Mutating a minibinder against a Mur ligase C-terminal domain

The binder covers two neighbouring parts of its target: an exposed N-terminal strand with the turn that follows it, and a patch of loops and helix bearing aromatic, polar and charged side chains. The target is a Mur ligase C-terminal domain-containing protein from a Pseudomonadota bacterium, and the binder has 89 residues.

Target sequence: MMREIVVDVDAARRQDLLGTPRGIHVYDDFAHHPTAVRETLLALRARHPEGRLIAVFEPRSATACRKLHQDDYPPAFAAADVTLLAPLGRGNLPTSEVLDVEAVAAAIRTGGGVAEALGSHERILERVEELARPGDVVALLSNGAFGGVPRRLLERLGASG

Starting binder: MKRRDKFGNPVEIEVGENSAELTYIANGIILRLRGKPEKVSDFFDKIVLADKIEIELDDELNLYLFLENEDFVVELLSTPEPVFIREAR

The predicted pose of the binder on its target:
């Protein structure tokens, strides 16, 4: 049965800088397809040529983050100095169509990059707090809510003073 | 106006004075995009011209649309609220 959805494109929001707690530039962007991820990271690198770029990516099982794009993700993150991959939905999923975030992280590392696949949103928050320094750029690449990670990260970085 | 994407999926647009709506039917989804004529017409043209199209709608009503050719990369993400659009190239 076909499903119908109505979208008002005049209500679209811009992806933008969320804040700069402790001089850390935190961006929220919904780029998901490997091509879009590559272009977003290149644009952020150009805008912030002197800082480190930490990419945090949350793939969805119901989106373009399917296994058929598996080999395109490692090079897409090439502009990032560190890539952190959040978990995809787990458990009973048919694995033949689902992106393997551990394999993406391993491929980035094999190519000489720095990457970690982390098991929870809490681990992502902790890891960004451990890594980020004044001048860094944190790009949160998610399809919206990201379990509240963008808001929570701003709060945690700001509370640390 | 009625066209098809490069894969045979129908796309139609109705343009009024201050608003437009396109209807795109693909992958078991009926997508209606509404907005200002220039914005909706731009999406219509890009659906027709795209060499790669991905469209998905999940159980939470999150819509994902990806359109690409050598001249453009466009992503649209619609959650119950908000809607996000990204363009490059």
């Amino acid at each position: 049965m076909m499903r119908e959805i109505v979208v008002d494109v005049d209500a679209a929001r811009r992806q933008d800088l969320l804040g700069t707690p402790r001089g850390i530039h935190v961006y929220d962007d919904f780029a998901h397809h490997p091509t879009a991820v590559r272009e977003t990271l290149l644009a952020l690198r150009a805008r912030h040529p002197e800082g480190r770029l930490i990419a945090v990516f949350e793939p969805r099982s119901a989106t373009a983050c399917r296994k058929l794009h598996q080999d395109d993700y490692p090079p897409a993150f090439a502009a990032a100095d560190v890539t952190l991959l959040a978990p995809l939905g787990r458990g009973n999923l048919p694995t033949s169509e689902v992106l393997d975030v551990e394999a993406v992280a391993a491929a980035i590392r094999t190519g000489g990059g720095v990457a970690e696949a982390l098991g929870s949103h809490e681990r992502i928050l902790e890891r960004v707090e451990e890594l980020a320094r004044p001048g860094d750029v944190v790009a949160l690449l998610s399809n919206g809510a990201f379990g509240g990670v963008p808001r929570r990260l701003l709060e945690r970085l700001g509370a640390s003073g | 106006m009625k066209r098809r994407d490069k894969f045979g999926n129908p796309v139609e647009i109705e343009v009024g004075e201050n608003s437009a709506e396109l209807t795109y039917i693909a992958n078991g989804i009926i997508l209606r995009l509404r907005g200002k004529p220039e914005k909706v017409s731009d999406f219509f043209d890009k659906i027709v011209l795209a060499d790669k199209i991905e469209i998905e709608l999940d159980d939470e009503l999150n819509l994902y649309l990806f359109l690409e050719n050598e001249d453009f990369v466009v992503e649209l993400l619609s959650t119950p609220e908000p809607v996000f659009i990204r363009e490059a190239r």

Binder strand 4 pairs with the target backbone from Arg3 to Val9, while strands 5 to 8 cover the region around target Phe30 and His33. All structures and binding outcomes here come from computation, not measurement. Each design is made from and compared with the template, the best design so far. Residues belong to the binder unless assigned to the target.

1. The pair p.Val73Ile/p.Glu75Asp gives a poorer predicted binder. In the template's strand 7, Val73 rests on target Thr35, and Glu75 hydrogen-bonds to the backbone of target His32 and His33. The variant cannot be placed reliably, so contacts do not reveal which mutation is responsible.

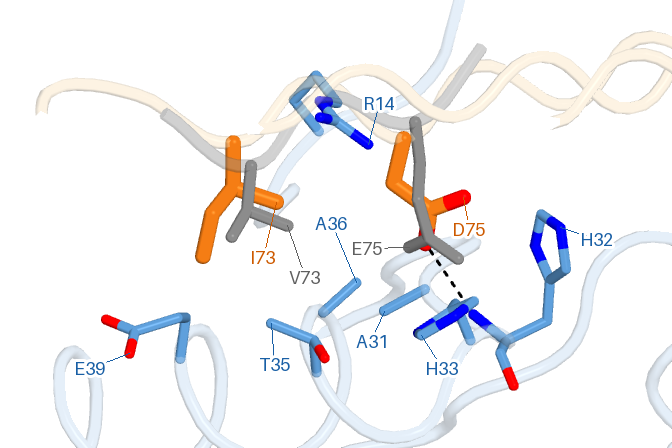
Mutations p.Val73Ile/p.Glu75Asp, with old side chains gray, new ones orange, and target residues, including His32, His33 and Thr35, blue. The close-ups each come from a single predicted structure, whose polar contacts are dashed; the discussion ignores those that don't recur across predictions.

2. With p.Glu56Asp/p.Glu81Asp/p.Pro82Asn, the design scores above the template and replaces it. The shorter Asp56 in strand 5 shifts a hydrogen bond from the backbone of target Thr63 to that of Ala62 and gains a salt bridge with target Arg90. Asn82 adds a hydrogen bond to target Arg13, which proline only touched, while loop residue 81 makes no lasting contact in either form. Either new polar interaction could contribute.

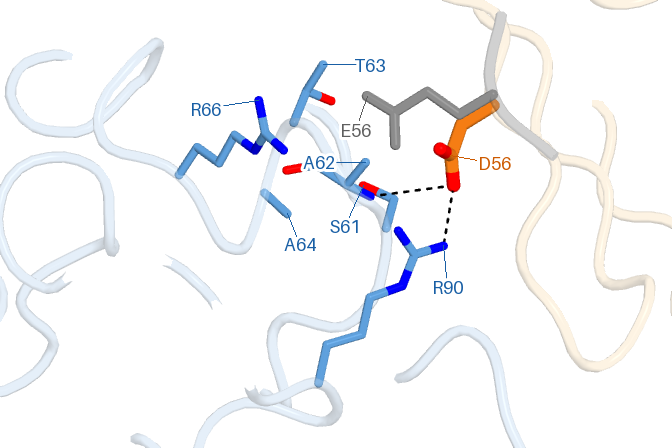
Mutation p.Glu56Asp beside target Ala62, Thr63 and Arg90.

3. The p.Asp56Glu/p.Leu77Tyr/p.Phe84Glu design is less likely to bind, by the model. Restoring Glu56 forfeits the bridge to target Arg90, and Tyr77 extends to target Ser61. In strand 8, Glu84 pairs with target Arg13 but loses the ring's contact with target Gln15. The new contacts apparently do not repay the losses.

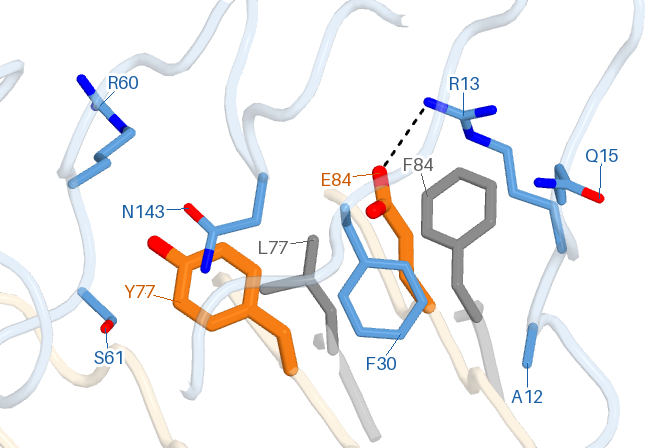
Mutations p.Leu77Tyr/p.Phe84Glu among target Arg13, Gln15, Phe30 and Asn143.

4. Alone, p.Lys39Val scores below the template. Both helix 1 side chains touch target Val9, but only lysine can hydrogen-bond to its backbone. Losing that bond, along with nearby packing by Leu33 and Leu76, probably explains the decline.

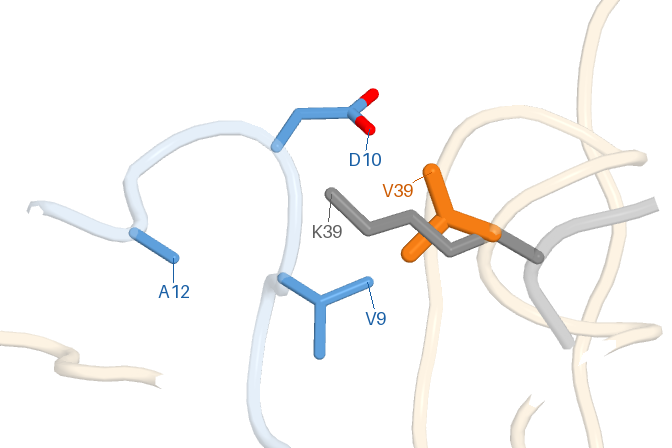
Mutation p.Lys39Val near target Val9 and Asp10.

5. The combination p.Ile30Leu/p.Glu68Thr/p.Ser78Val scores about level with the template, which is retained. Leu30 preserves strand pairing and packing against target Met2 and Glu4, and Val78 meets target Val7 as serine did. Thr68 gives up contact with target Thr35.

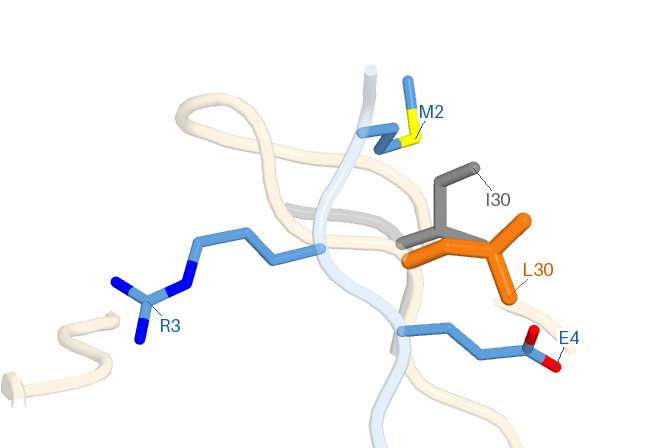
Mutation p.Ile30Leu against target Met2, Arg3 and Glu4.

6. Introducing p.Ile30Met/p.Arg32Phe/p.Ile85Met yields a comparable predicted binder, and the template stays. Phe32 loses the salt bridge to target Glu4, yet both strand 4 positions keep their backbone bonds, which may explain their tolerance. Met85 trades packing against target Val9 and Ala12 for a backbone bond with target Arg13.

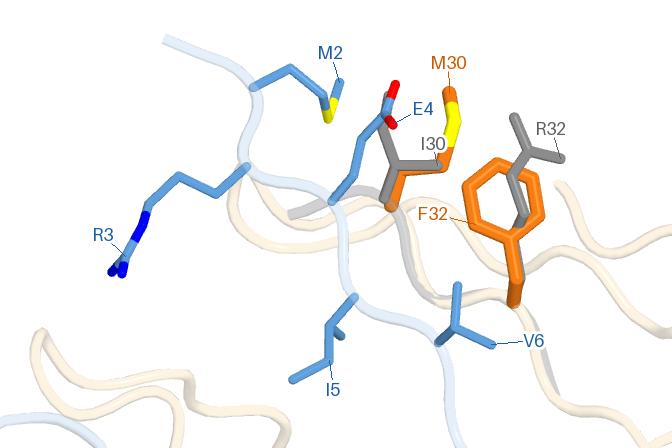
Mutations p.Ile30Met/p.Arg32Phe along target Met2 to Val6.

7. With p.Glu60Ile/p.Leu76Phe, the design is far less likely to bind, by the model. The template's loop residue Glu60 pairs with target Arg60, and Leu76 touches target Val7. No dependable complex emerges for the variant, so lost charge pairing and crowding by the ring are only possible causes.

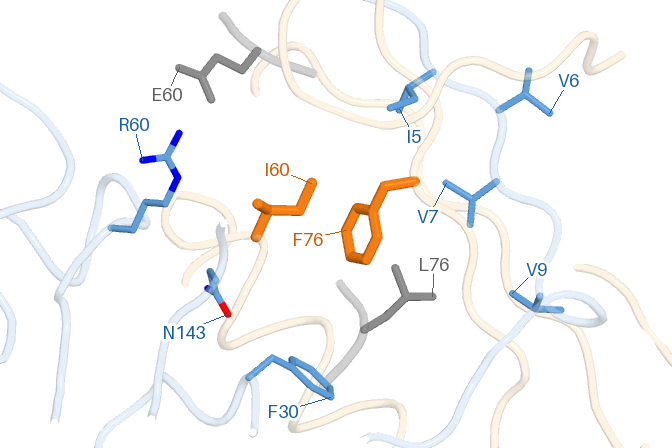
Mutations p.Glu60Ile/p.Leu76Phe overlaid on the template's pose, near target Val7 and Arg60.

8. A poorer predicted binder results from p.Arg32Ile/p.Phe66Asn. Ile32 keeps the strand pairing without the salt bridge. In strand 6, Asn66 scarcely reaches target His33, against which phenylalanine lay, and Glu54 loses hydrogen bonds to target His33 and His69. Since design 6 tolerates losing Arg32, the missing ring is the likelier cause, though it is not tested alone.

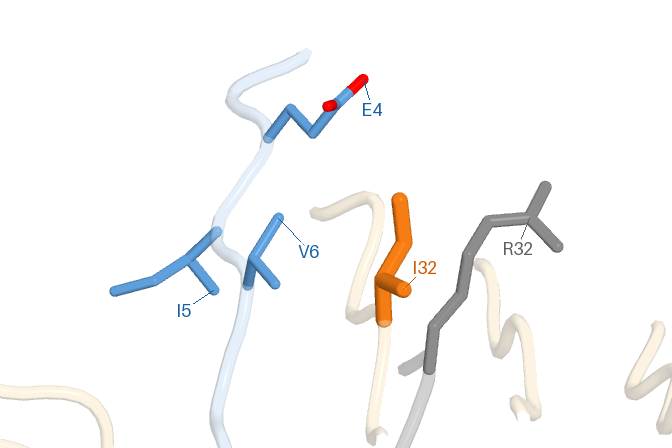
Mutation p.Arg32Ile facing target Glu4, Ile5 and Val6.

9. The p.Asp56Pro/p.Phe84Leu design scores far below the template, and its placement is uncertain. Proline removes the carboxylate that pairs with target Arg90 and may distort strand 5. Leucine replaces a ring spanning target Arg13, Gln15 and Phe30. Either change could be costly.

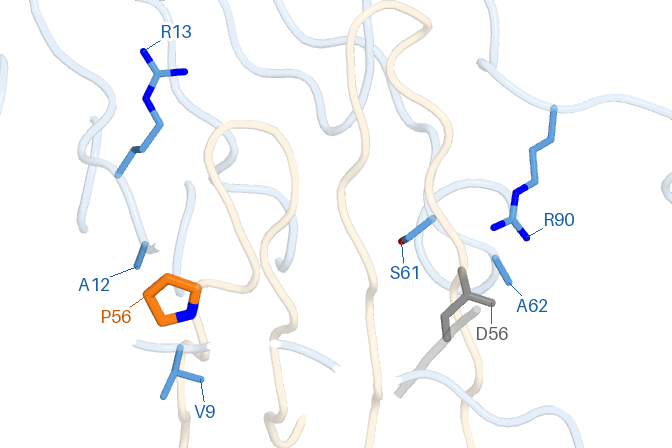
Mutation p.Asp56Pro overlaid on the template's pose, near target Ala62 and Arg90.

10. After p.Glu68Val, the design is about as likely to bind, by the model, and the template stands. This strand 6 position loses its contact with target Thr35, as in design 5, suggesting that the contact contributes little.

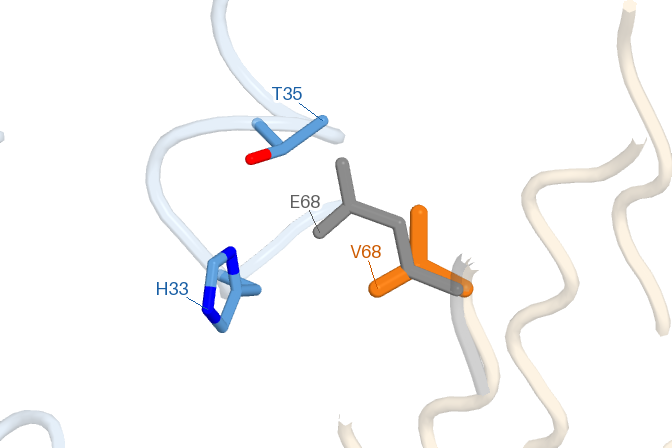
Mutation p.Glu68Val beside target His33 and Thr35.

11. Together, p.Arg34Tyr/p.Val40Pro/p.Glu75Ala score below the template. Tyr34 preserves arginine's strand contacts. Pro40 loses a marginal contact with target Val9 and may disturb helix 1. Ala75 still touches target Phe30 but releases target Ala31, Ala36 and the His32 backbone. These effects cannot be separated.

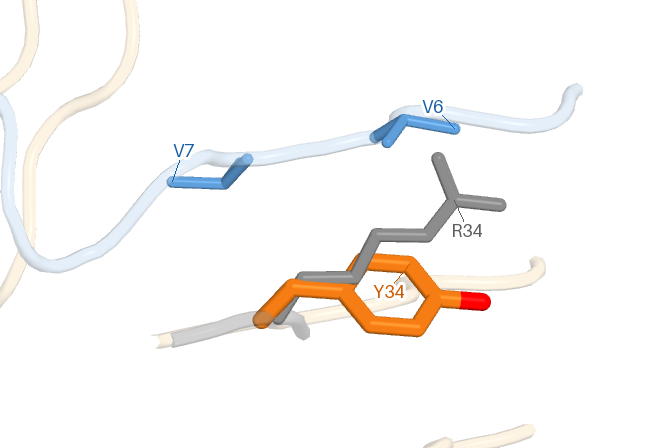
Mutation p.Arg34Tyr next to target Val6 and Val7.

12. The charge reversal p.Glu54Lys makes a far poorer predicted binder. From strand 5, Glu54 hydrogen-bonds to target His33, Thr63 and His69, whereas lysine only grazes the histidines. Asp56 also loses its bridge to target Arg90. This polar site appears to favor an acidic hydrogen-bond acceptor over a positively charged donor.

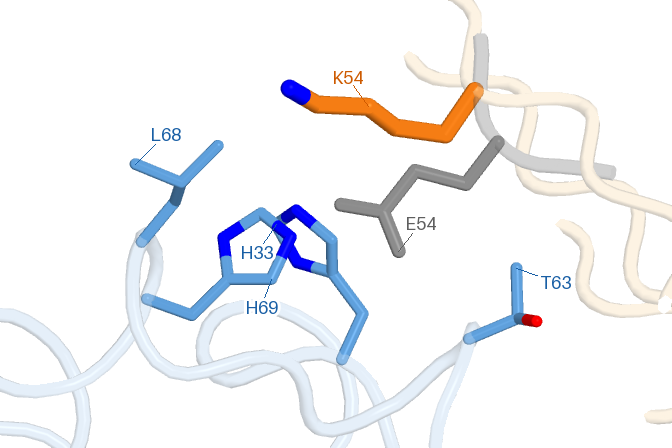
Mutation p.Glu54Lys among target His33, Thr63 and His69.

13. By the model, p.Leu77Asn leaves the design less likely to bind. Leu77 in strand 7 lies against target Phe30 and Asn143, while asparagine keeps only the first contact. A polar amide is probably a poorer partner for that aromatic surface.

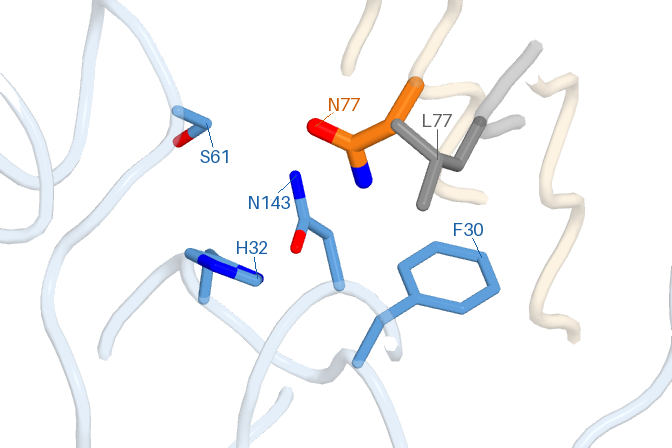
Mutation p.Leu77Asn near target Phe30 and Asn143.

14. The p.Arg32Glu/p.Phe43Met/p.Leu57Gln design is a poorer predicted binder. Glu32 keeps the strand pairing but loses contact with target Glu4, perhaps through charge repulsion. Met43 loses a faint contact with target Val9, and Gln57 still touches target Arg3 and Ile5 but lacks the backbone bond to the former. No single cause is isolated.

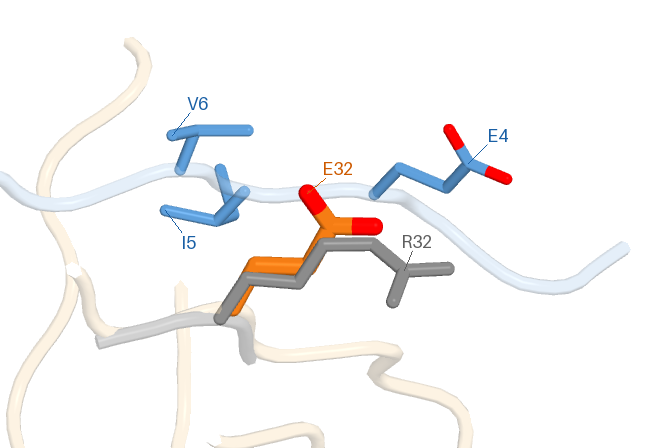
Mutation p.Arg32Glu opposite target Glu4 and Val6.

15. On its own, p.Glu75Asp gives a better predicted binder, which becomes the template. Asp75 retains only target Phe30 among glutamate's partners, so its own contacts do not explain the gain. Nearby, Tyr64 gains packing with target Phe30, Glu54 with target His69, and Glu68 hydrogen-bonds to target Thr35. The shorter acid may let these neighbours settle. Design 1's decline therefore probably reflects p.Val73Ile or the earlier background.

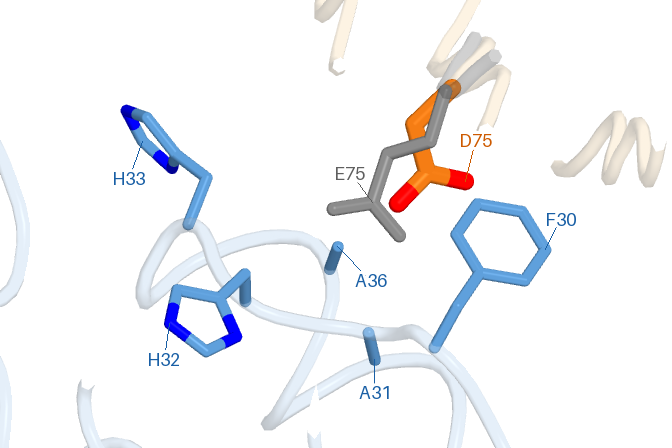
Mutation p.Glu75Asp beside target Phe30, His32 and His33.

16. With p.Asn62Met/p.Phe84Thr, the design scores far below the template and has no reliable docked position. Asn62 in strand 6 only brushes target Arg60, Asn143 and Gly144, whereas Phe84 covers target Arg13, Gln15 and Phe30. Losing the ring is a plausible cause, as in designs 3 and 9, but it never changes alone.

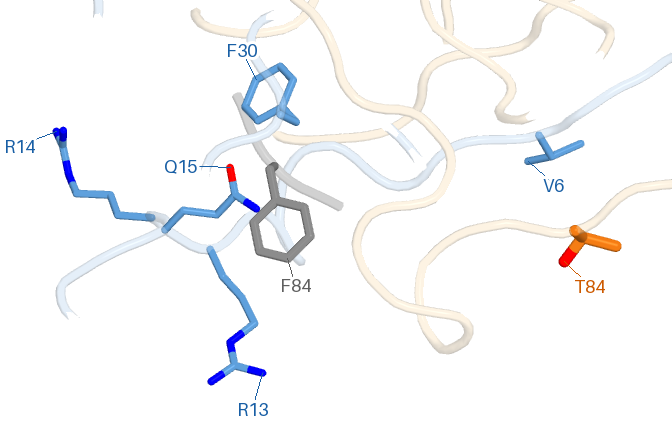
Mutation p.Phe84Thr overlaid on the template's pose, near target Arg13, Gln15 and Phe30.

17. The p.Lys52Glu/p.Ala88Phe design is more likely to bind, by the model, and both mutations are kept. Lys52 had no stable partner, but Glu52 in strand 5 hydrogen-bonds to target His33. In strand 8, Phe88 lies against target Ala36 and Glu39, on a helix that alanine hardly reached. Both may help by extending the interface.

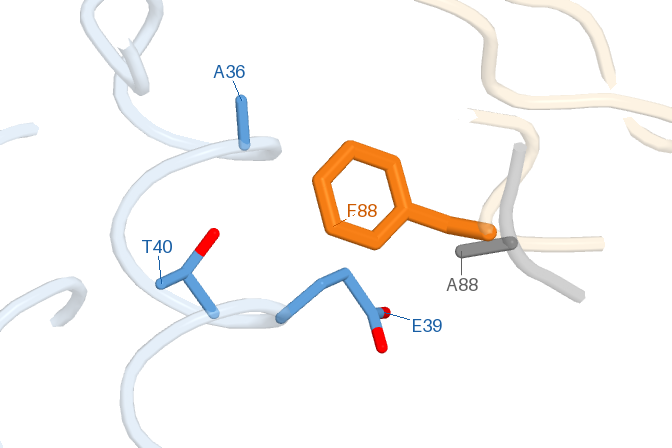
Mutation p.Ala88Phe against target Ala36, Glu39 and Thr40.

Design 17 is the best overall and a far better predicted binder than the start, with a confidently modelled interface. It carries p.Lys52Glu/p.Glu56Asp/p.Glu75Asp/p.Glu81Asp/p.Pro82Asn/p.Ala88Phe.

Final binder: MKRRDKFGNPVEIEVGENSAELTYIANGIILRLRGKPEKVSDFFDKIVLADEIEIDLDDELNLYLFLENEDFVVDLLSTPDNVFIREFR

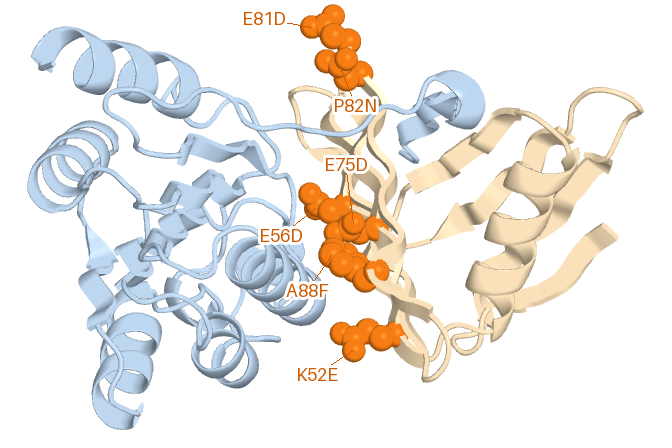
The final complex, with the target pale blue, the binder pale orange, and side chains that differ from the start as orange spheres.

The predictions favor a binder that pairs with the target's N-terminal strand through the backbone of positions 30, 32 and 34, where some side-chain variation appears tolerated. Single mutations support Lys39 for bonding to target Val9, Glu54 for the site around target His33 and His69, and the short acid Asp75 and nonpolar Leu77 beside target Phe30. Combined mutations suggest, less firmly, acidic Glu52 and Asp56 toward target His33 and Arg90, polar Asn82 toward target Arg13, and aromatic rings at 66, 84 and 88.

The predictions disfavor a positive charge at 54, valine at 39 and a small polar residue at 77. With less certainty, they also argue against removing the rings at 66 and 84 or putting proline into strand 5 or helix 1.